User: The target is a carrier domain-containing protein from Gammaproteobacteria: MTQLNAILVANKIKEIISERLDLDIPISGINETAGLASEVGVDSIGFIELKFQCEEEFKIQIDEEEFVPEHFFSVHTLSSFIIEKSGALQQ

The starting binder is a nanobody: QVQLVETGGGLVQAGGSLRLSCAASGRSISSYDMAWFRQAPGTEREFVALISKRGRTLYADSVKGRFVISRDNDKNMAYLQMNSLKSEDTAIYYCGATNNVLLGGVFSPESYDYWGQGTQVTVSS

This is the structural model for those sequences.
Amino acid sequence: MTQLNAILVANKIKEIISERLDLDIPISGINETAGLASEVGVDSIGFIELKFQCEEEFKIQIDEEEFVPEHFFSVHTLSSFIIEKSGALQQ
Amino acid sequence: QVQLVETGGGLVQAGGSLRLSCAASGRSISSYDMAWFRQAPGTEREFVALISKRGRTLYADSVKGRFVISRDNDKNMAYLQMNSLKSEDTAIYYCGATNNVLLGGVFSPESYDYWGQGTQVTVSS
Repeated sequence: MTQLNAILVANKIKEIISERLDLDIPISGINETAGLASEVGVDSIGFIELKFQCEEEFKIQIDEEEFVPEHFFSVHTLSSFIIEKSGALQQ
Repeated sequence: QVQLVETGGGLVQAGGSLRLSCAASGRSISSYDMAWFRQAPGTEREFVALISKRGRTLYADSVKGRFVISRDNDKNMAYLQMNSLKSEDTAIYYCGATNNVLLGGVFSPESYDYWGQGTQVTVSS
């Protein structure tokens, strides 16, 4: 159950990056552990859009102090943060 | 280390145009986000425009449709074309740069590592 949620979240993040950030990169080209800035090529404007898309998609609010490189480094770190944030809200 | 020098400021009538230039030296700007900020007397330095290392742009609402930011990585330059100038645009304009990930900090002057010394733009009525 937790692993299925992680898989679903990671896949949705890849979909957002592939389809909504104007990067012209297929989902299959996004390695879950690759650096989003350094390897995937998400720029500063792309990160702002990614934040908004994740908030809408996962029904969470990402505070300014949470909008940091540690959370947004990769699909993996971002999906872990979203899952933790969503679990805290439901408890 | 990157050094930035702004040029192109001056006195202009309302409705007129100016083009600001930001010349970089020390390193290529190809891996840098470049931004323009401005500061009027008695105010804080405020965001005007950003052009990312990938060439995407973002503008403050007060300048959308009137200002155009651009970059020329081969010449190591960034530019701000200012059209339809208003008296409210009077300020010192600063070019800023960073190669760090800017996330939510794009609007904050503290997020930029390098600054020019500024160029004065004065719009008279």

Where do they meet?

Expert: All structures and outcomes here are computed, not measured. Numbering runs sequentially along each chain, without an antibody scheme.

The site centres on target D43 and the helix that follows it. In the binder's CDR1, D33 hydrogen-bonds to target S44. In CDR2, S52, R54 and R56 surround target D43, while L50 and L58 rest against target I45. In CDR3, V101 meets target F47, V106 meets target I48, and L103 lies against target F47, F67, V68 and P69.

User: What is your best estimate: does binder mutation N99S strengthen, weaken or preserve binding?

Expert: Weakens, by this estimate. N99 in CDR3 has no steady target contact, yet the mutant cannot be placed confidently. Asparagine may support the loop's shape.

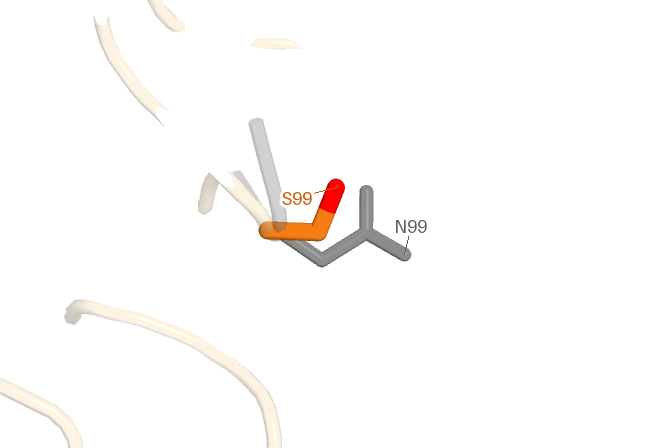
N99S overlaid on the earlier pose, with the old side chain gray, the new one orange and no target residue (otherwise blue) close enough to draw. Here and below, any dashes link polar atoms that lie close in one sampled model; the text counts only contacts that most of the models share.

User: G104F: good idea or bad idea for binding?

Expert: Bad idea; predicted binding drops. G104 in CDR3 grazes target F67, and with phenylalanine no reliable pose emerges. The loop may need glycine's small size or flexibility.

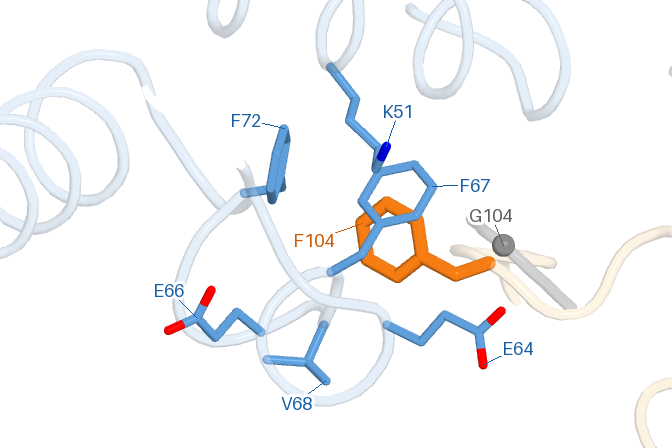
G104F overlaid on the earlier pose, with target K51, E64, E66, F67, V68 and F72.

User: True or false: T57D changes binding very little.

Expert: True, as modelled. Either residue at this CDR2 position only brushes target I45, so the added charge probably has little to act on.

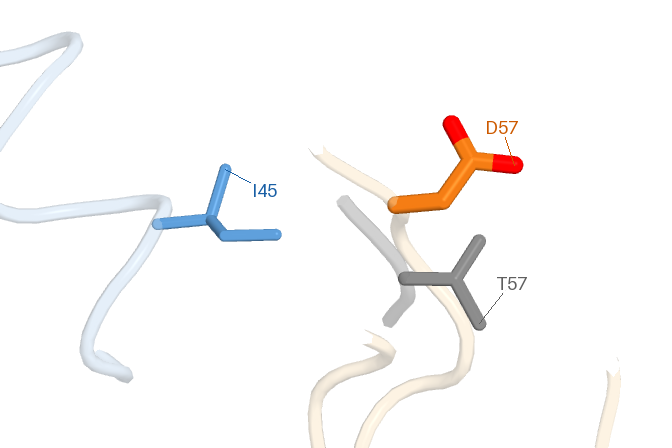
T57D with target I45.

User: Would L50F make the nanobody bind any differently?

Expert: Yes, more weakly, in the prediction. Leucine nestles against target I45, whereas the mutant has no dependable placement. A rigid ring may be too bulky there.

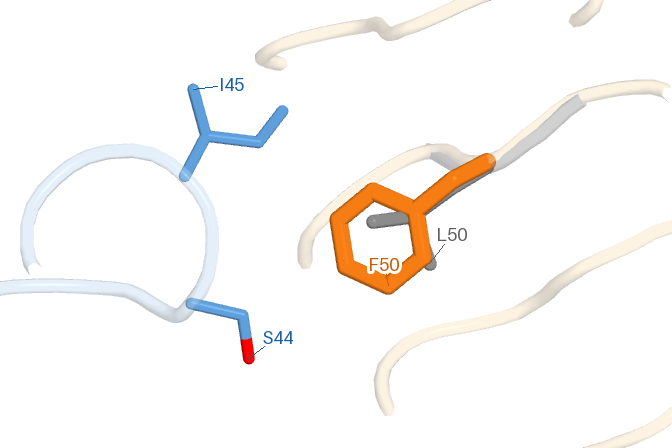
L50F overlaid on the earlier pose, with target S44 and I45.

User: Do you expect R54K to strengthen, weaken or preserve binding?

Expert: Preserve it, by this estimate. Lysine, also long and positive, keeps the hydrogen bond to target G41's backbone and the contact with target D43. Binder R56 picks up target L23 without evident benefit. The template, meaning the best design so far, is still the starting sequence.

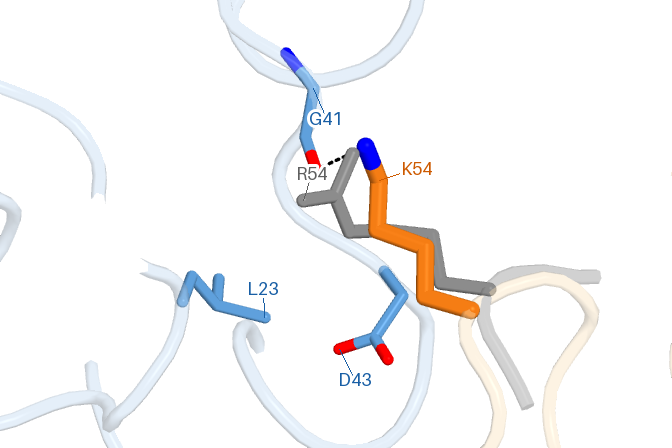
R54K with target L23, G41 and D43.

User: Is K53N a good idea or a bad one?

Expert: Good idea; predicted affinity rises, and K53N joins the template. Lysine at this CDR2 position has no steady contact, and asparagine only grazes target D43. The gain may come through its neighbours: binder R54 adds a hydrogen bond to target L23's backbone and binder R56 packs against L23, although binder V106 loses target I48.

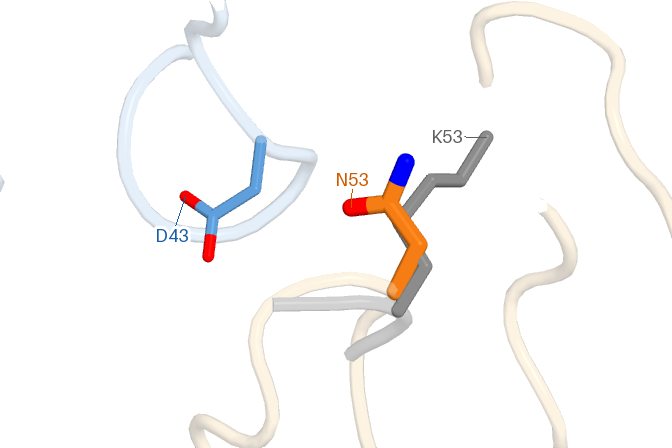
K53N with target D43.

User: True or false: against this template, L103I changes binding very little.

Expert: False; predicted binding improves greatly, and L103I is carried forward too. Both isomers touch target F47, F67, V68, P69 and F72. However, binder V101 gains target A37 and D43, and binder L102's backbone gains a hydrogen bond to target S44. Isoleucine branches nearer the backbone, which may seat CDR3 better on this hydrophobic patch.

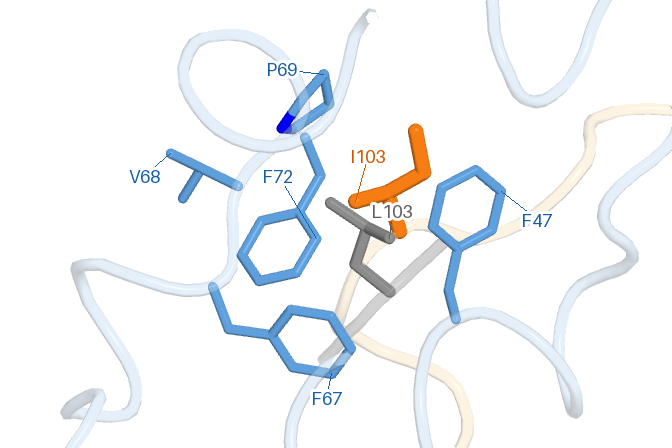
L103I with target F47, F67, V68, P69 and F72.

User: Would the G104I mutant bind any differently from the new template?

Expert: Yes, far more weakly, as computed. Where glycine skims target F67, isoleucine presses on both it and target E64. But binder V101 loses target D43 and F47, and binder L102 loses its bond to target S44, suggesting that the bulk displaces the loop.

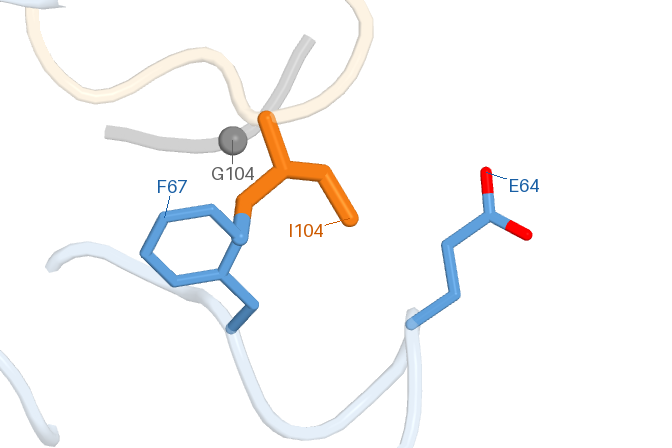
G104I with target E64 and F67.

User: What is your estimate for Y32F: stronger, weaker or preserved binding?

Expert: Preserved, by this estimate. Neither ring at this CDR1 position steadily touches the target, so the hydroxyl seems dispensable. The template keeps tyrosine.

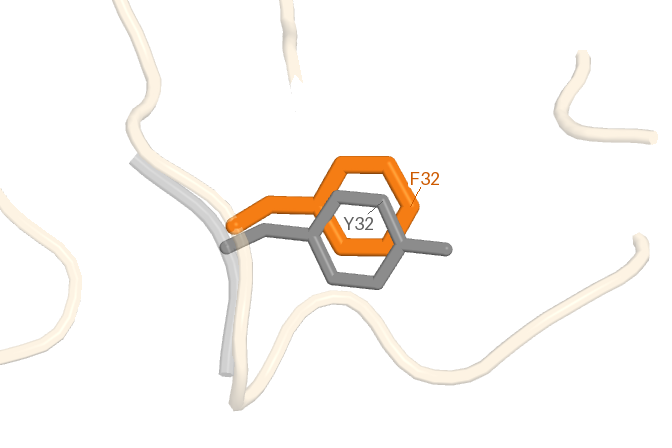
Y32F, with no target residue close enough to draw.

User: S108R: good idea or bad?

Expert: Neither, really; predicted binding holds steady. Neither residue at this CDR3 position engages the target. Binder R54 and R56 stop packing against target L23, apparently at little cost.

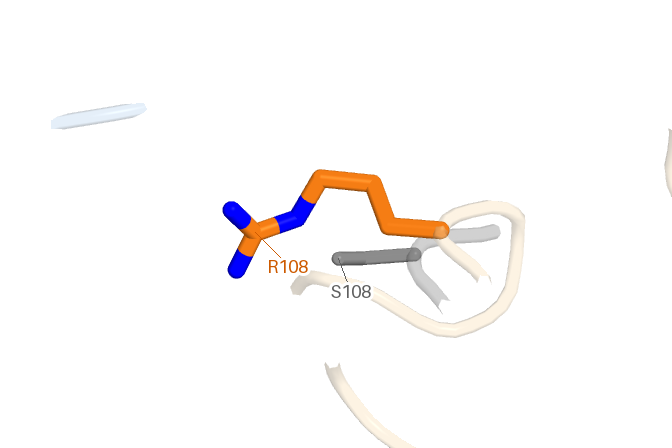
S108R, with no target residue near enough to show.

User: True or false: I103F makes little difference to binding.

Expert: False; modelled binding deteriorates sharply. Phenylalanine reaches the same hydrophobic patch as isoleucine, but binder V101 loses target A37 and D43. The larger ring may push the neighbouring stretch of CDR3 out of position.

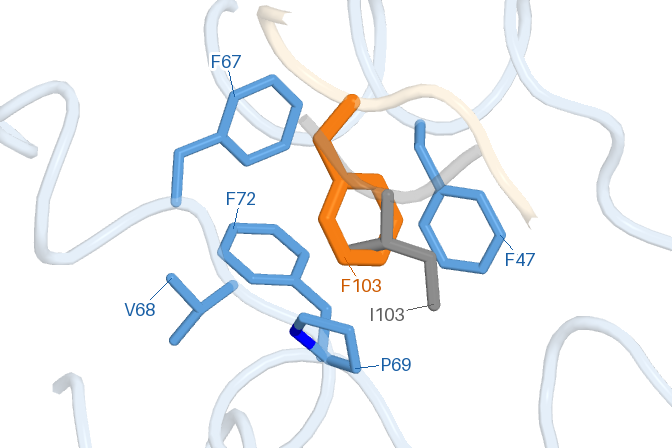
I103F with target F47, F67, V68, P69 and F72.

User: Would S31T leave binding any different?

Expert: No, essentially no different, in the prediction. This CDR1 position lacks a steady target contact with or without the extra methyl group.

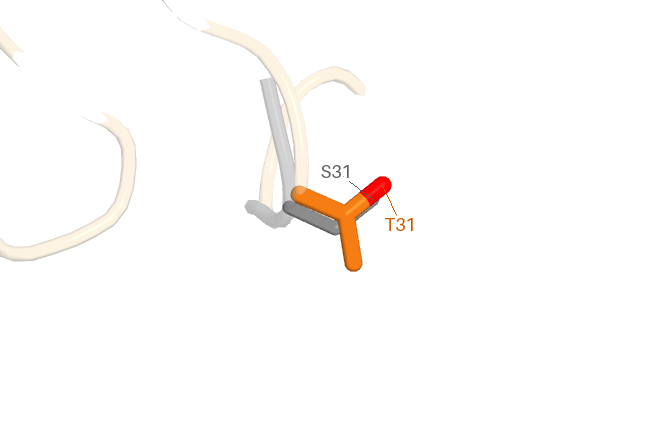
S31T, with no target residue within drawing range.

User: Would you estimate that L102F strengthens, weakens or preserves binding?

Expert: Weakens it greatly, by this estimate. The backbone hydrogen bond to target S44 survives, and binder V106 gains contact with that serine. Yet binder D33 loses its bond to S44, and binder R54 comes away from target D43. The ring seems to disturb the polar centre of the interface indirectly.

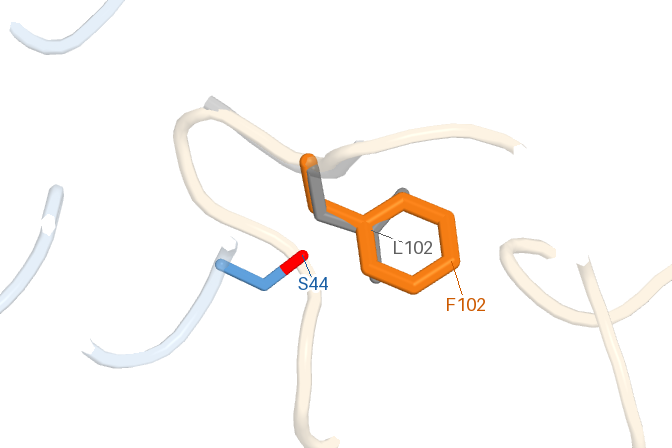
L102F with target S44.

User: Good idea or bad idea: V101I?

Expert: Bad idea; expected binding drops. Both residues touch target A37, D43 and F47, so the contacts don't explain it. There may be too little room for another carbon.

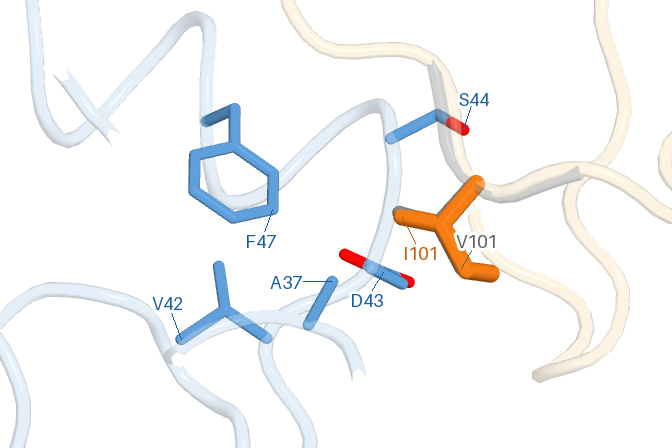
V101I with target A37, V42, D43, S44 and F47.

User: True or false: V106D hardly changes binding.

Expert: False; predicted binding deteriorates. Valine lies against target I48 in the current template, as does aspartate in the mutant, and binder L102 adds packing with target S44. Placing a carboxylate against a hydrophobic side chain probably costs more than that contact returns.

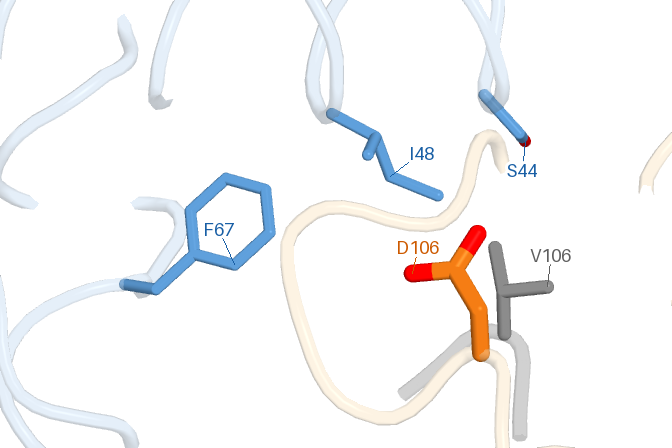
V106D with target S44, I48 and F67.

User: Would L50F, now alongside K53N and L103I, bind any differently from the template?

Expert: Yes, far more weakly, as modelled. Leucine's contact with target I45 again gives way to an uncertain pose. The same direction in both backgrounds suggests that the ring itself fits poorly.

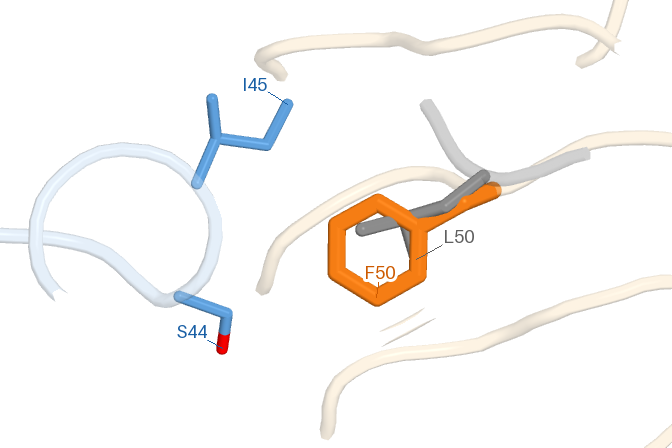
L50F overlaid on the template's pose, with target S44 and I45.

User: Your best estimate for I103G: does it strengthen, weaken or preserve binding?

Expert: Weakens it severely, by this estimate. Isoleucine's hold on the hydrophobic patch shrinks to a glancing touch on target F67. Binder L102 shifts onto target F47, F67 and V68 but gives up its bond to target S44, and binder V101 loses target D43. The side chain at 103 appears to anchor the loop.

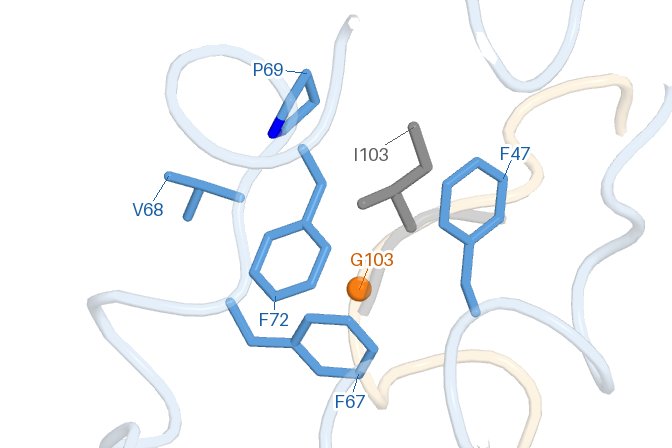
I103G with target F47, F67, V68, P69 and F72.

User: Is T57I good or bad for binding?

Expert: Neither; computed binding holds steady. Isoleucine, like threonine, only skims target I45. Binder S52 loses its bond to target D43 and binder R54 its packing with target L23, with no clear penalty.

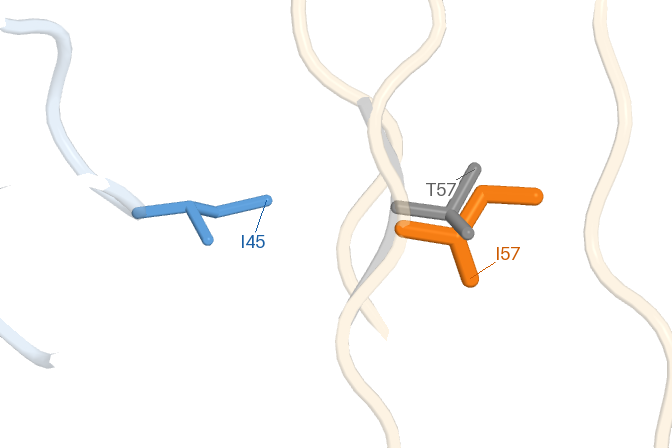
T57I with target I45.

User: True or false: on the current template, G104F changes binding very little.

Expert: False; predicted binding deteriorates steeply. Phenylalanine turns glycine's light touch on target F67 into real packing, so the contacts don't account for the loss. As with isoleucine here, the loop may be denied a shape that glycine allows.

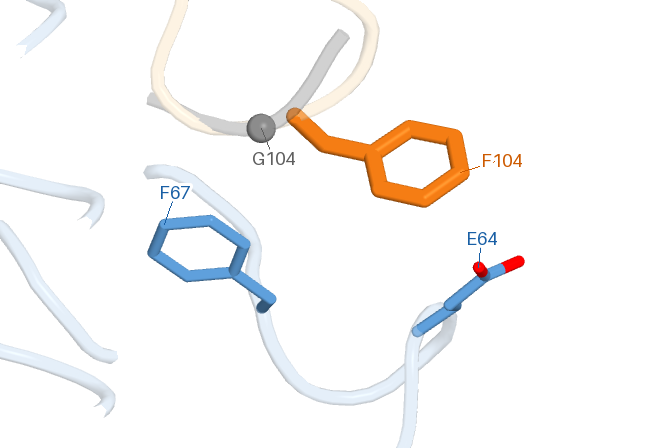
G104F with target E64 and F67.

User: Which design comes out best overall?

Expert: The starting nanobody with K53N and L103I: QVQLVETGGGLVQAGGSLRLSCAASGRSISSYDMAWFRQAPGTEREFVALISNRGRTLYADSVKGRFVISRDNDKNMAYLQMNSLKSEDTAIYYCGATNNVLIGGVFSPESYDYWGQGTQVTVSS

It is predicted to bind far better than the start, with moderate confidence in the modelled interface.

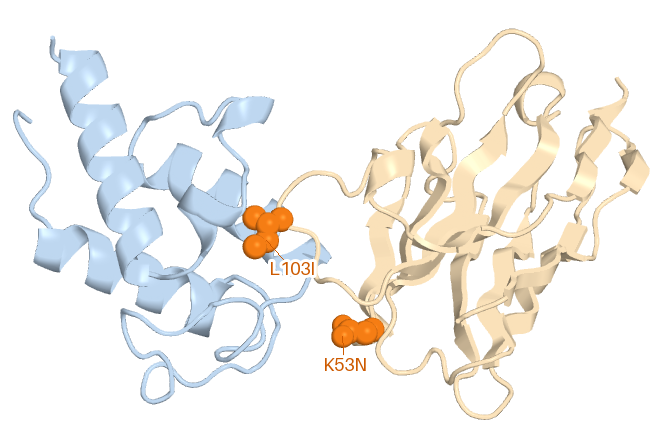
The final complex, with the target pale blue, the binder pale orange and the side chains changed by K53N and L103I as orange spheres.

User: What does this target want from a binder?

Expert: The predictions favor a polar centre flanked by closely fitted aliphatic side chains. Target D43 takes a hydrogen bond from binder S52 and a salt bridge from binder R56, while target S44 bonds to binder D33 and the backbone of binder L102. Binder R54 and R56 also reach the backbone of the target's loops. Lysine serves about as well at 54 in the starting design, and asparagine is preferred to lysine at 53.

On the hydrophobic side, they favor isoleucine at binder 103 for the target patch of F47, F67, V68, P69 and F72, with valine at 101 and glycine at 104 beside it. Binder L50 and L58 cover target I45, and binder V106 covers target I48.

They disfavor phenylalanine at binder 50, 102 or 103, extra bulk at 101 or 104, glycine at 103, aspartate at 106 and serine at 99. The mutations tried at 31, 32, 57 and 108 make little predicted difference. Fit seems to matter more here than added hydrophobic surface.